Mutational analysis of a minibinder against 4-oxalocrotonate tautomerase

The binder covered a largely charged surface of 4-oxalocrotonate tautomerase from Halobacteria, formed by a helix and nearby loops, where acidic side chains and arginines lay beside a small hydrophobic patch. All structures and binding outcomes described here were computational predictions, and none was measured.

Target sequence: MPHLQFETTVSLESAEKRAFSDEIADLYAEHMETGTDHVAVTVRTRTDGGFYLGRLEAGDDAVMLNADIREGRPFDQRRAFVRAAFETACDRWDVPIENMYGVLTEHGGEHFHEYDRVLSSWGDHETEEGV

Starting binder, with 76 residues and two helices: HSPEEQIRELEAEIEELNAELQRLDGEIQALVAELKTSENPAEIRARIKILFRQVMAIDRQINEISKEIKALEAAQ

Co-folded model of the target and the binder:
């Protein structure tokens, strides 16, 4: 159900974007106790100067996470996921942790649209379905 | 030990862990401020990363305790 959107100043090959996305989907599934089939990850590079964060200097590498997730998970669970995602970007891309920023937005389950709306009882059955 | 007493003890553990997170956040914040004047920013960034991993370890402990609390509440 979630969309996990990463913006970065780092130039990345397609294979690295895929490998990062795979790892992020696994992290999300682990932290949120769900499956990976409905986890969407997008990675965009801003190598043309289209990234600004006020505490950074020109040329500093950075990462932004903008995440739309289903409501209902506790704050400390959501925070742990964000930190794990930041660590993953740090380890893979050599972006300093302090150069990262993130926003999580929670939505009611009915705002998430998939091909098989059949998972309408999503919150109640997430651990059983796994996917 | 009643379920309510067990929950209170677990909540107290989370409160202690949150206090430790606040201390670690303060240490990281101080290191980030030091970066602008440091002649060795790579060393400072390595220290920030070590502290951040400690933060993540505490995140894990809090999540495990929260699961225990939920299990006790569901058994009521």
């Amino acid at each position: 159900m979630p969309h996990l959107q990463f913006e970065t100043t780092v130039s990345l090959e397609s294979a690295e974007k895929r490998a990062f996305s795979d790892e992020i989907a696994d992290l999300y599934a682990e932290h949120m106790e769900t499956g990976t089939d409905h986890v969407a990850v997008t990675v965009r590079t801003r190598t043309d100067g289209g990234f600004y964060l006020g505490r950074l200097e020109a040329g500093d590498d950075a990462v932004m996470l903008n995440a739309d997730i289903r409501e209902g998970r506790p704050f400390d669970q959501r925070r742990a996921f964000v930190r794990a995602a930041f660590e993953t970007a740090c380890d893979r891309w050599d972006v300093p942790i302090e150069n990262m920023y993130g926003v999580l937005t929670e939505h009611g389950g009915e705002h998430f649209h998939e091909y098989d709306r059949v998972l309408s009882s999503w919150g109640d059955h997430e651990t059983e379905e796994g996917v | 030990h009643s379920p309510e007493e067990q929950i209170r003890e677990l909540e107290a553990e989370i409160e202690e862990l949150n206090a430790e997170l606040q201390r670690l956040d303060g240490e990281i914040q101080a290191l980030v401020a030091e970066l602008k004047t440091s002649e060795n920013p790579a060393e400072i960034r390595a220290r920030i990363k070590i502290l951040f991993r400690q933060v993540m370890a505490i995140d894990r402990q809090i999540n495990e305790i929260s699961k225990e609390i939920k299990a006790l509440e569901a058994a009521q």

The binder's second helix made most of the contacts. Its F52 rested against target R83, F86, E87 and I97, while its R45, K49 and R53 formed salt bridges to an acidic cluster of target E87, D91 and E98. Further along, binder D59 paired with target R83. Each step introduced mutations into the parent, meaning the best binder up to that point.

Step 1. Benchmarked against the parent, the R53→Y, M56→I and N63→Y variant ranked far lower for predicted binding. In the parent, R53 had bridged target E87 and D91, M56 had lain against target R83, A84 and E87, and N63 had only grazed the surface. The variant could not be placed reliably, so loss of the salt bridges was only a possible explanation.

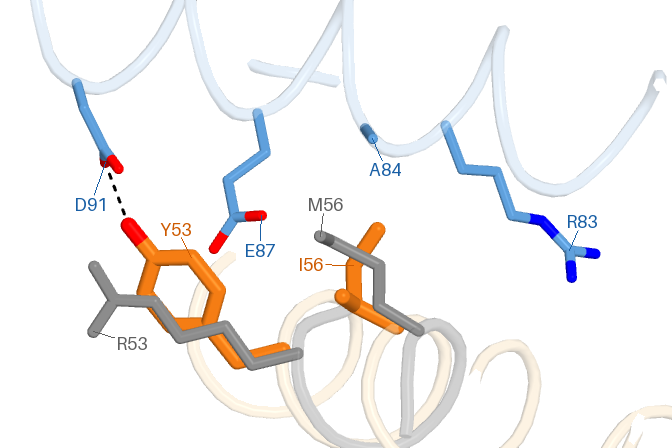
M56→I and R53→Y near target R83, A84, E87 and D91, with old side chains in gray, new ones in orange and target residues in blue. Here and below, any dashes link polar atoms that lie close in one sampled model; the description keeps to bonds found in a majority of the models.

Step 2. Together, L21→F, D25→E and K70→Q sharply lowered predicted affinity. On the first helix, F21 pressed against target R79 and R83, which leucine had scarcely reached, and E25 gained a salt bridge to R83. Position 70 made no lasting contact either way. The added contacts did not explain the decline, although the aromatic ring may have crowded the arginines.

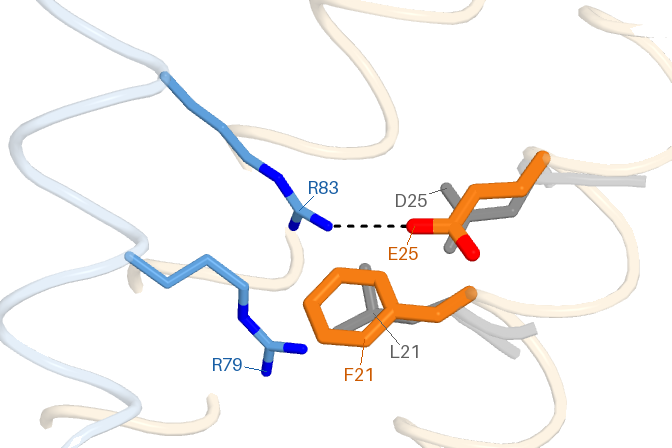
L21→F and D25→E beside target R79 and R83.

Step 3. Modelled binding with L35→F, I48→K and K70→Y was far weaker than the parent's. Binder L35 had rested on target E98, with I48 at the margin of the same residue. No dependable complex emerged. A larger ring or a new charge may have disturbed packing there, but the effects could not be separated.

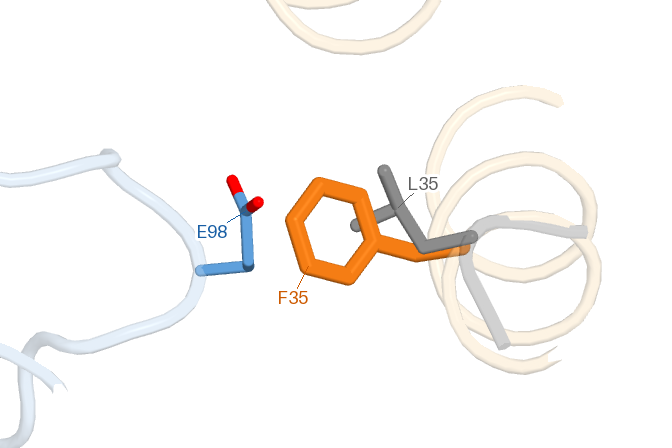
L35→F near target E98, with the variant laid onto the parent's pose.

Step 4. Compared with the parent, the Q29→G and K49→R variant ranked about equally for predicted binding and was not retained. Arginine reproduced the lysine's contact with target C90 and salt bridge to target D91, consistent with the conserved charge. Position 29 stayed off the interface, and binder M56 lost contact with target R83.

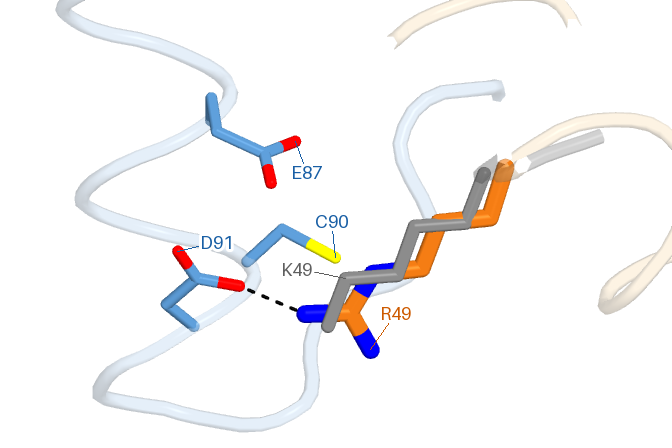
K49→R beside target E87, C90 and D91.

Step 5. The combination of V32→E, I48→H and D59→Q greatly reduced computed affinity. No reliable binding geometry was found, but the parent suggested possible causes. Binder V32 had touched target E98, where a glutamate would face a like charge, and neutral glutamine could not replace the salt bridge from D59 to target R83.

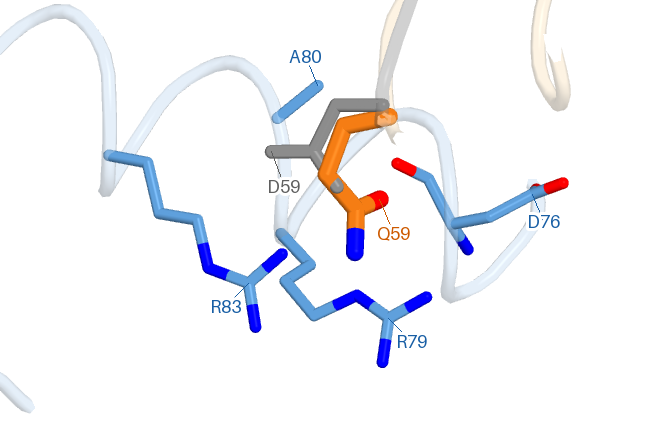
D59→Q near target D76, R79, A80 and R83, with the variant superposed on the parent's pose.

Step 6. Relative to the parent, R45→K with K67→N gave far weaker predicted binding. Binder R45 had lain against target P96 and paired with target E98, while K67 had paired with target E33. The variant's placement was uncertain. Lysine may have substituted poorly for the broad guanidinium group, or the lost charge at position 67 may have mattered.

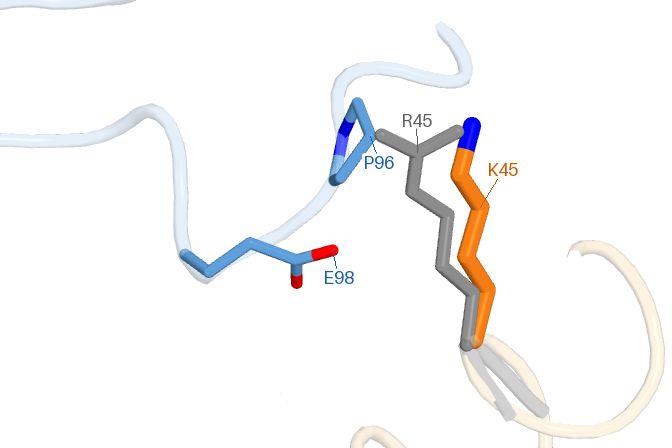
R45→K beside target P96 and E98.

Step 7. Benchmarked against the parent, the D25→E, K49→R and S66→R variant ranked higher for predicted binding and became the new parent. The longer E25 reached target R83, R49 bridged target E87 as well as D91, and R66 met target P74 and paired with target D76, where serine had made no stable contact. These charge pairs apparently outweighed the loss of binder K67's bridge to target E33 and some packing against R83. No mutation could be credited alone, particularly as E25 and R49 had appeared in steps 2 and 4 without an overall gain.

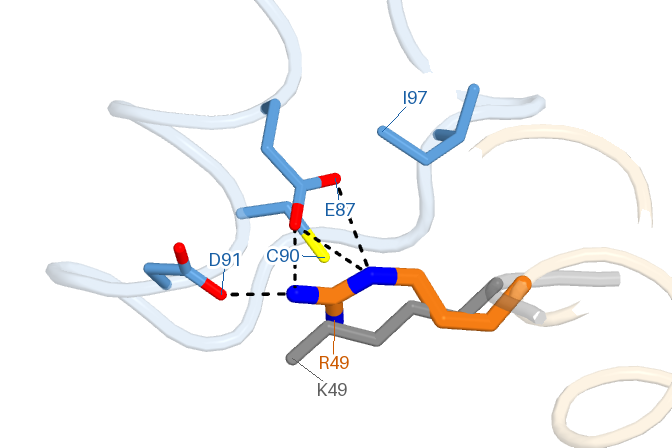
K49→R among target E87, C90, D91 and I97.

Step 8. Introducing R45→N and I62→Y lowered predicted affinity steeply. Binder N45 still touched target P96 but no longer paired with target E98, while Y62 lay against target D76 as isoleucine had. Binder K67 regained target E33, and binder N18 lost a hydrogen bond to target R79. The missing charge at position 45 was a plausible cause, though not an isolated one.

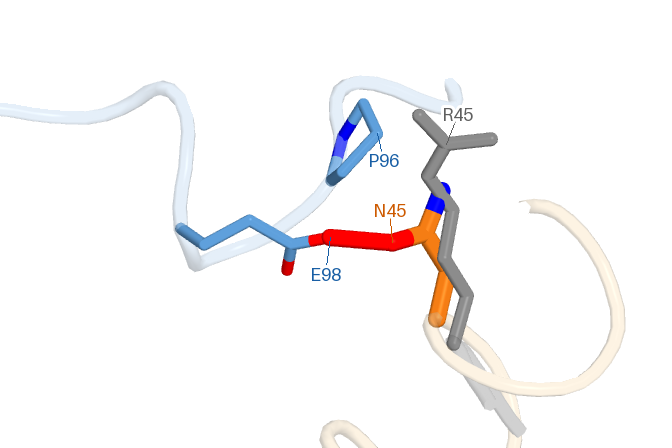
R45→N beside target P96 and E98.

Step 9. With L21→S and V55→A, modelled binding was stronger than the parent's, and both mutations were carried forward. Binder S21 formed a hydrogen bond to target R83, which leucine had only brushed, and A55 kept valine's contact with it. Binder D59 added a salt bridge to target R79 and packing against R83, and binder F52 settled onto target F86. Smaller side chains may have given the arginines room, consistent with the result for bulky F21 in step 2.

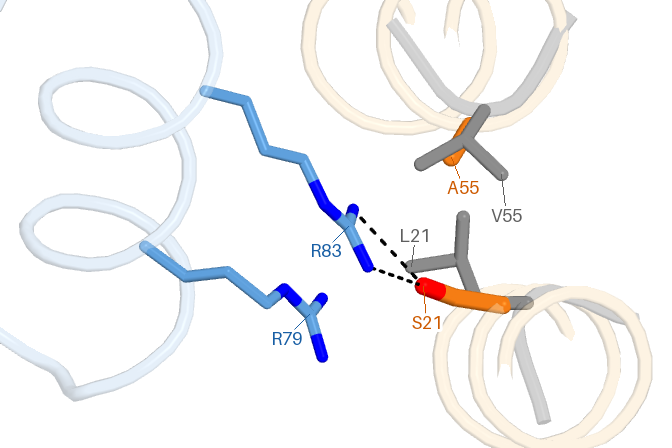
L21→S and V55→A beside target R79 and R83.

Step 10. Set against this new parent, the Q29→G, R53→K and Q61→R variant ranked about level for predicted binding and was not kept. Binder K53 held target E87 but released target D91, and binder F52 lost contact with target F86. Positions 29 and 61 did not engage the target. Binder R49, also paired with D91, may have made the lost bridge dispensable.

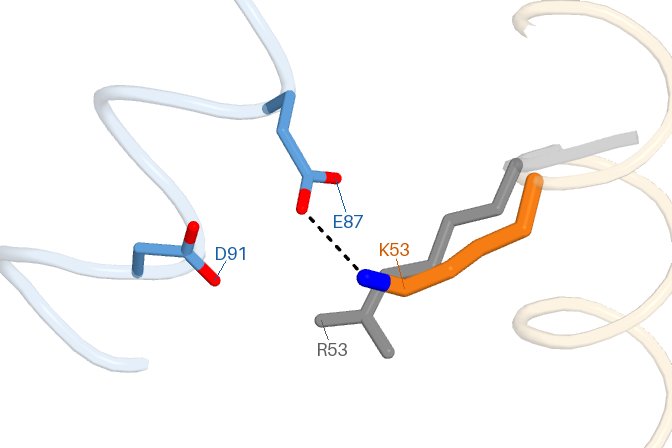
R53→K beside target E87 and D91.

Step 11. The pair I14→L and R45→F caused a large drop in computed affinity. Binder F45 touched target E98 but could not pair with its charge, and L14 lost a marginal contact with target D76. The binder shifted, so that its R49 bridged to E98 while its V32 and L35 came away. This suggested that R45 had helped to position that end of the interface.

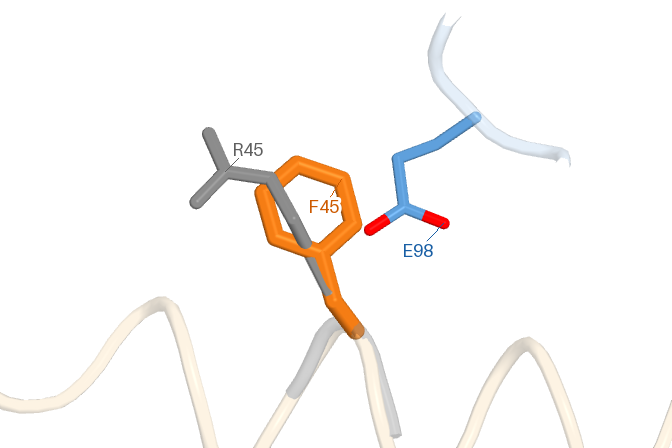
R45→F near target E98, with the parent binder laid onto the new pose.

Step 12. Versus the parent, D59→E with R66→M was predicted to bind far more weakly. Binder E59 lost aspartate's salt bridges to target R79 and R83 and brought its negative charge close to target D76. Binder M66 still touched target P74 but could not pair with D76. Both changes probably worsened the charge match, despite a new hydrogen bond from binder N63 to the D76 backbone.

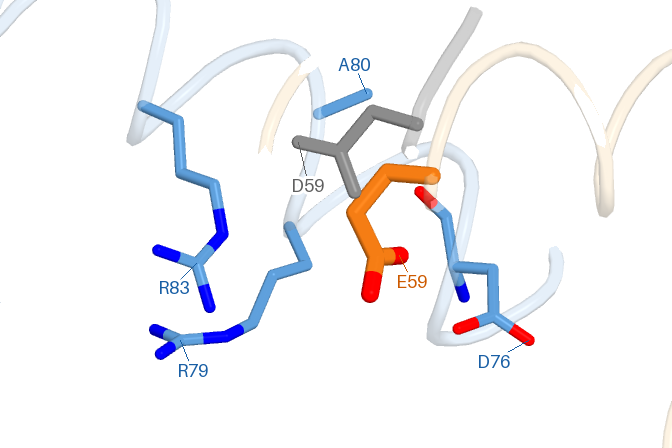
D59→E among target D76, R79, A80 and R83.

Step 13. Compared with the parent, the P3→I, R60→P and Q61→R variant ranked lower for predicted binding. None of the original residues had steadily touched the target. The new P60 met target A80, while binder A55 and D59 lost their packing against target R83. Proline lacks the backbone hydrogen bond donor that a helix needs and may have distorted this segment.

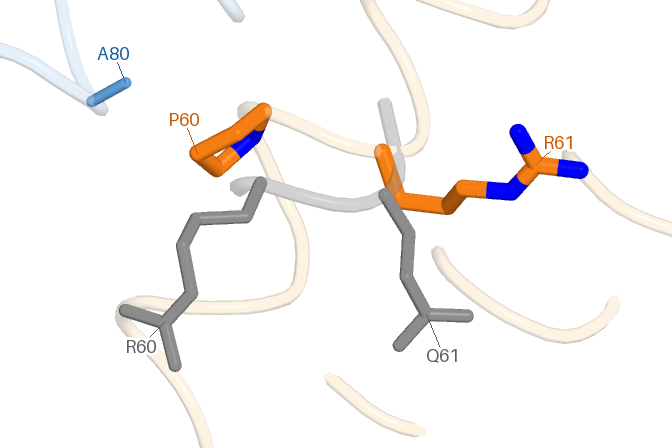
R60→P and Q61→R near target A80.

Step 14. Combining A55→I with I62→S greatly lowered expected affinity. Binder I55 still touched target R83, but S62 lost isoleucine's contact with target D76. The hydrogen bonds from binder N18 and S21 to the target arginines also disappeared. Crowding at position 55, lost packing at position 62, or both could have been responsible.

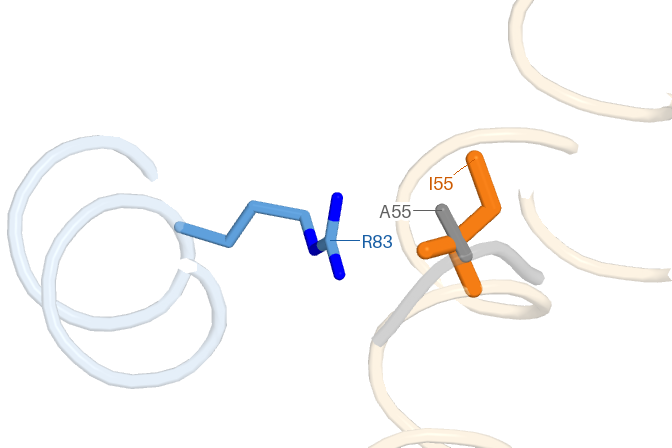
A55→I beside target R83.

Step 15. Modelled binding with H1→M, I44→V and R53→K was roughly equivalent to that of the parent, which was retained. Positions 1 and 44 lay off the interface. Binder K53 again paired with target E87 alone, binder F52 lost some packing, and binder E25 gained a bridge to target R79. As in step 10, lysine appeared sufficient at position 53.

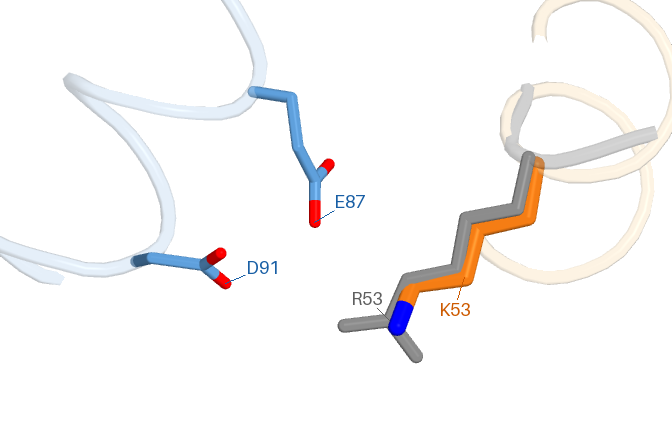
R53→K near target E87 and D91.

Step 16. Benchmarked against the parent, the A12→G, E43→A and Q61→R variant ranked about equally for predicted binding and was set aside. None of these positions held the target before or after mutation. The repeated tolerance of R61 suggested that it had not caused the decline in step 13.

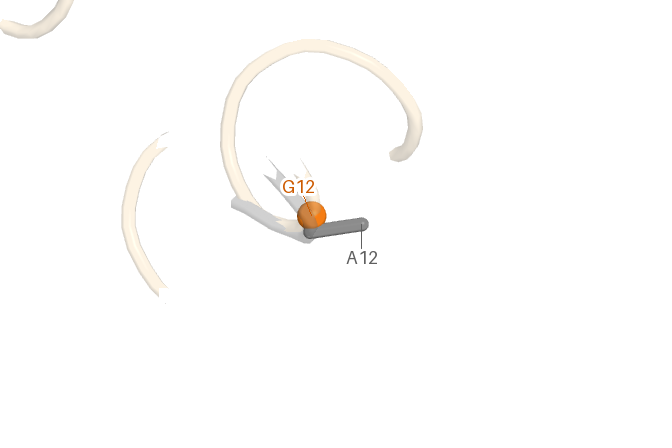
A12→G, with no target residue close enough to be drawn.

Step 17. Together, G26→A, A42→P and I44→V left computed affinity essentially unchanged, and the parent stood. Neither old nor new residues made persistent target contacts. Unlike P60, this proline lay near the start of the second helix, where proline is generally easier to accommodate.

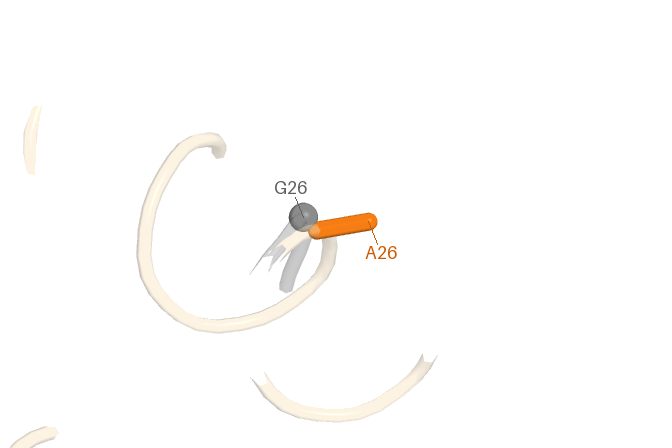
G26→A, with no target residue within drawing range.

Step 18. Relative to the parent, E9→I, E27→R and A75→M gave about equivalent predicted binding and were not adopted. All three positions remained free of steady target contact, which probably explained why even a charge reversal was tolerated.

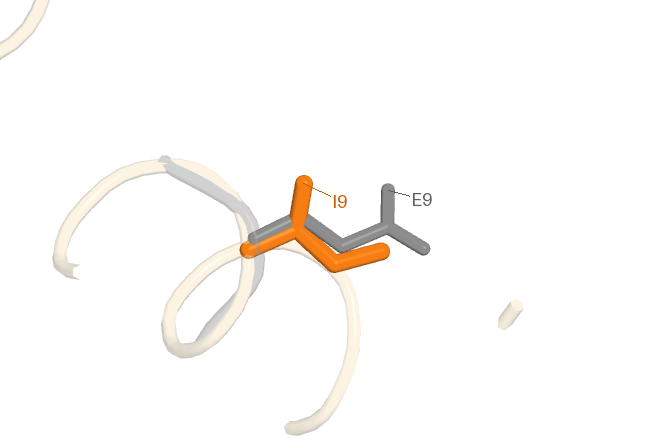
E9→I, with no target residue near enough to show.

The best design was the product of step 9, carrying L21→S, D25→E, K49→R, V55→A and S66→R. It ranked far above the starting binder for predicted binding, and its interface was modelled with confidence.

Final sequence: HSPEEQIRELEAEIEELNAESQRLEGEIQALVAELKTSENPAEIRARIRILFRQAMAIDRQINEIRKEIKALEAAQ

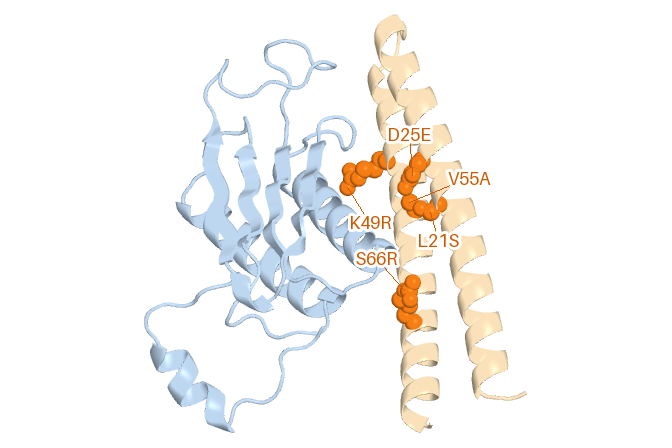
The whole final complex, with the target in pale blue, the binder in pale orange and side chains that differed from the start as orange spheres.

Overall, the predictions favored a small hydrophobic center surrounded by matched charges, although mutations were always grouped and individual roles remained inferences. Binder F52, never varied, occupied the patch at target F86 and I97. Nonpolar binder residues supplied further packing, with V32 and L35 on target E98, M56 on target E87 and I62 on target D76. The target's acids were best met by arginine at binder position 45 for E98, basic residues at 49 and 53 for E87 and D91, and arginine at 66 for D76, while binder K70 paired with target E33 in the final model.

Around target R79 and R83, the predictions favored small or polar binder side chains: N18 and S21 for hydrogen bonds, glutamate at 25 and aspartate at 59 for salt bridges, and alanine at 55. They disfavored variants that added bulk at 21 or 55, replaced R45, lengthened or neutralized D59, or placed proline in the middle of the binding helix.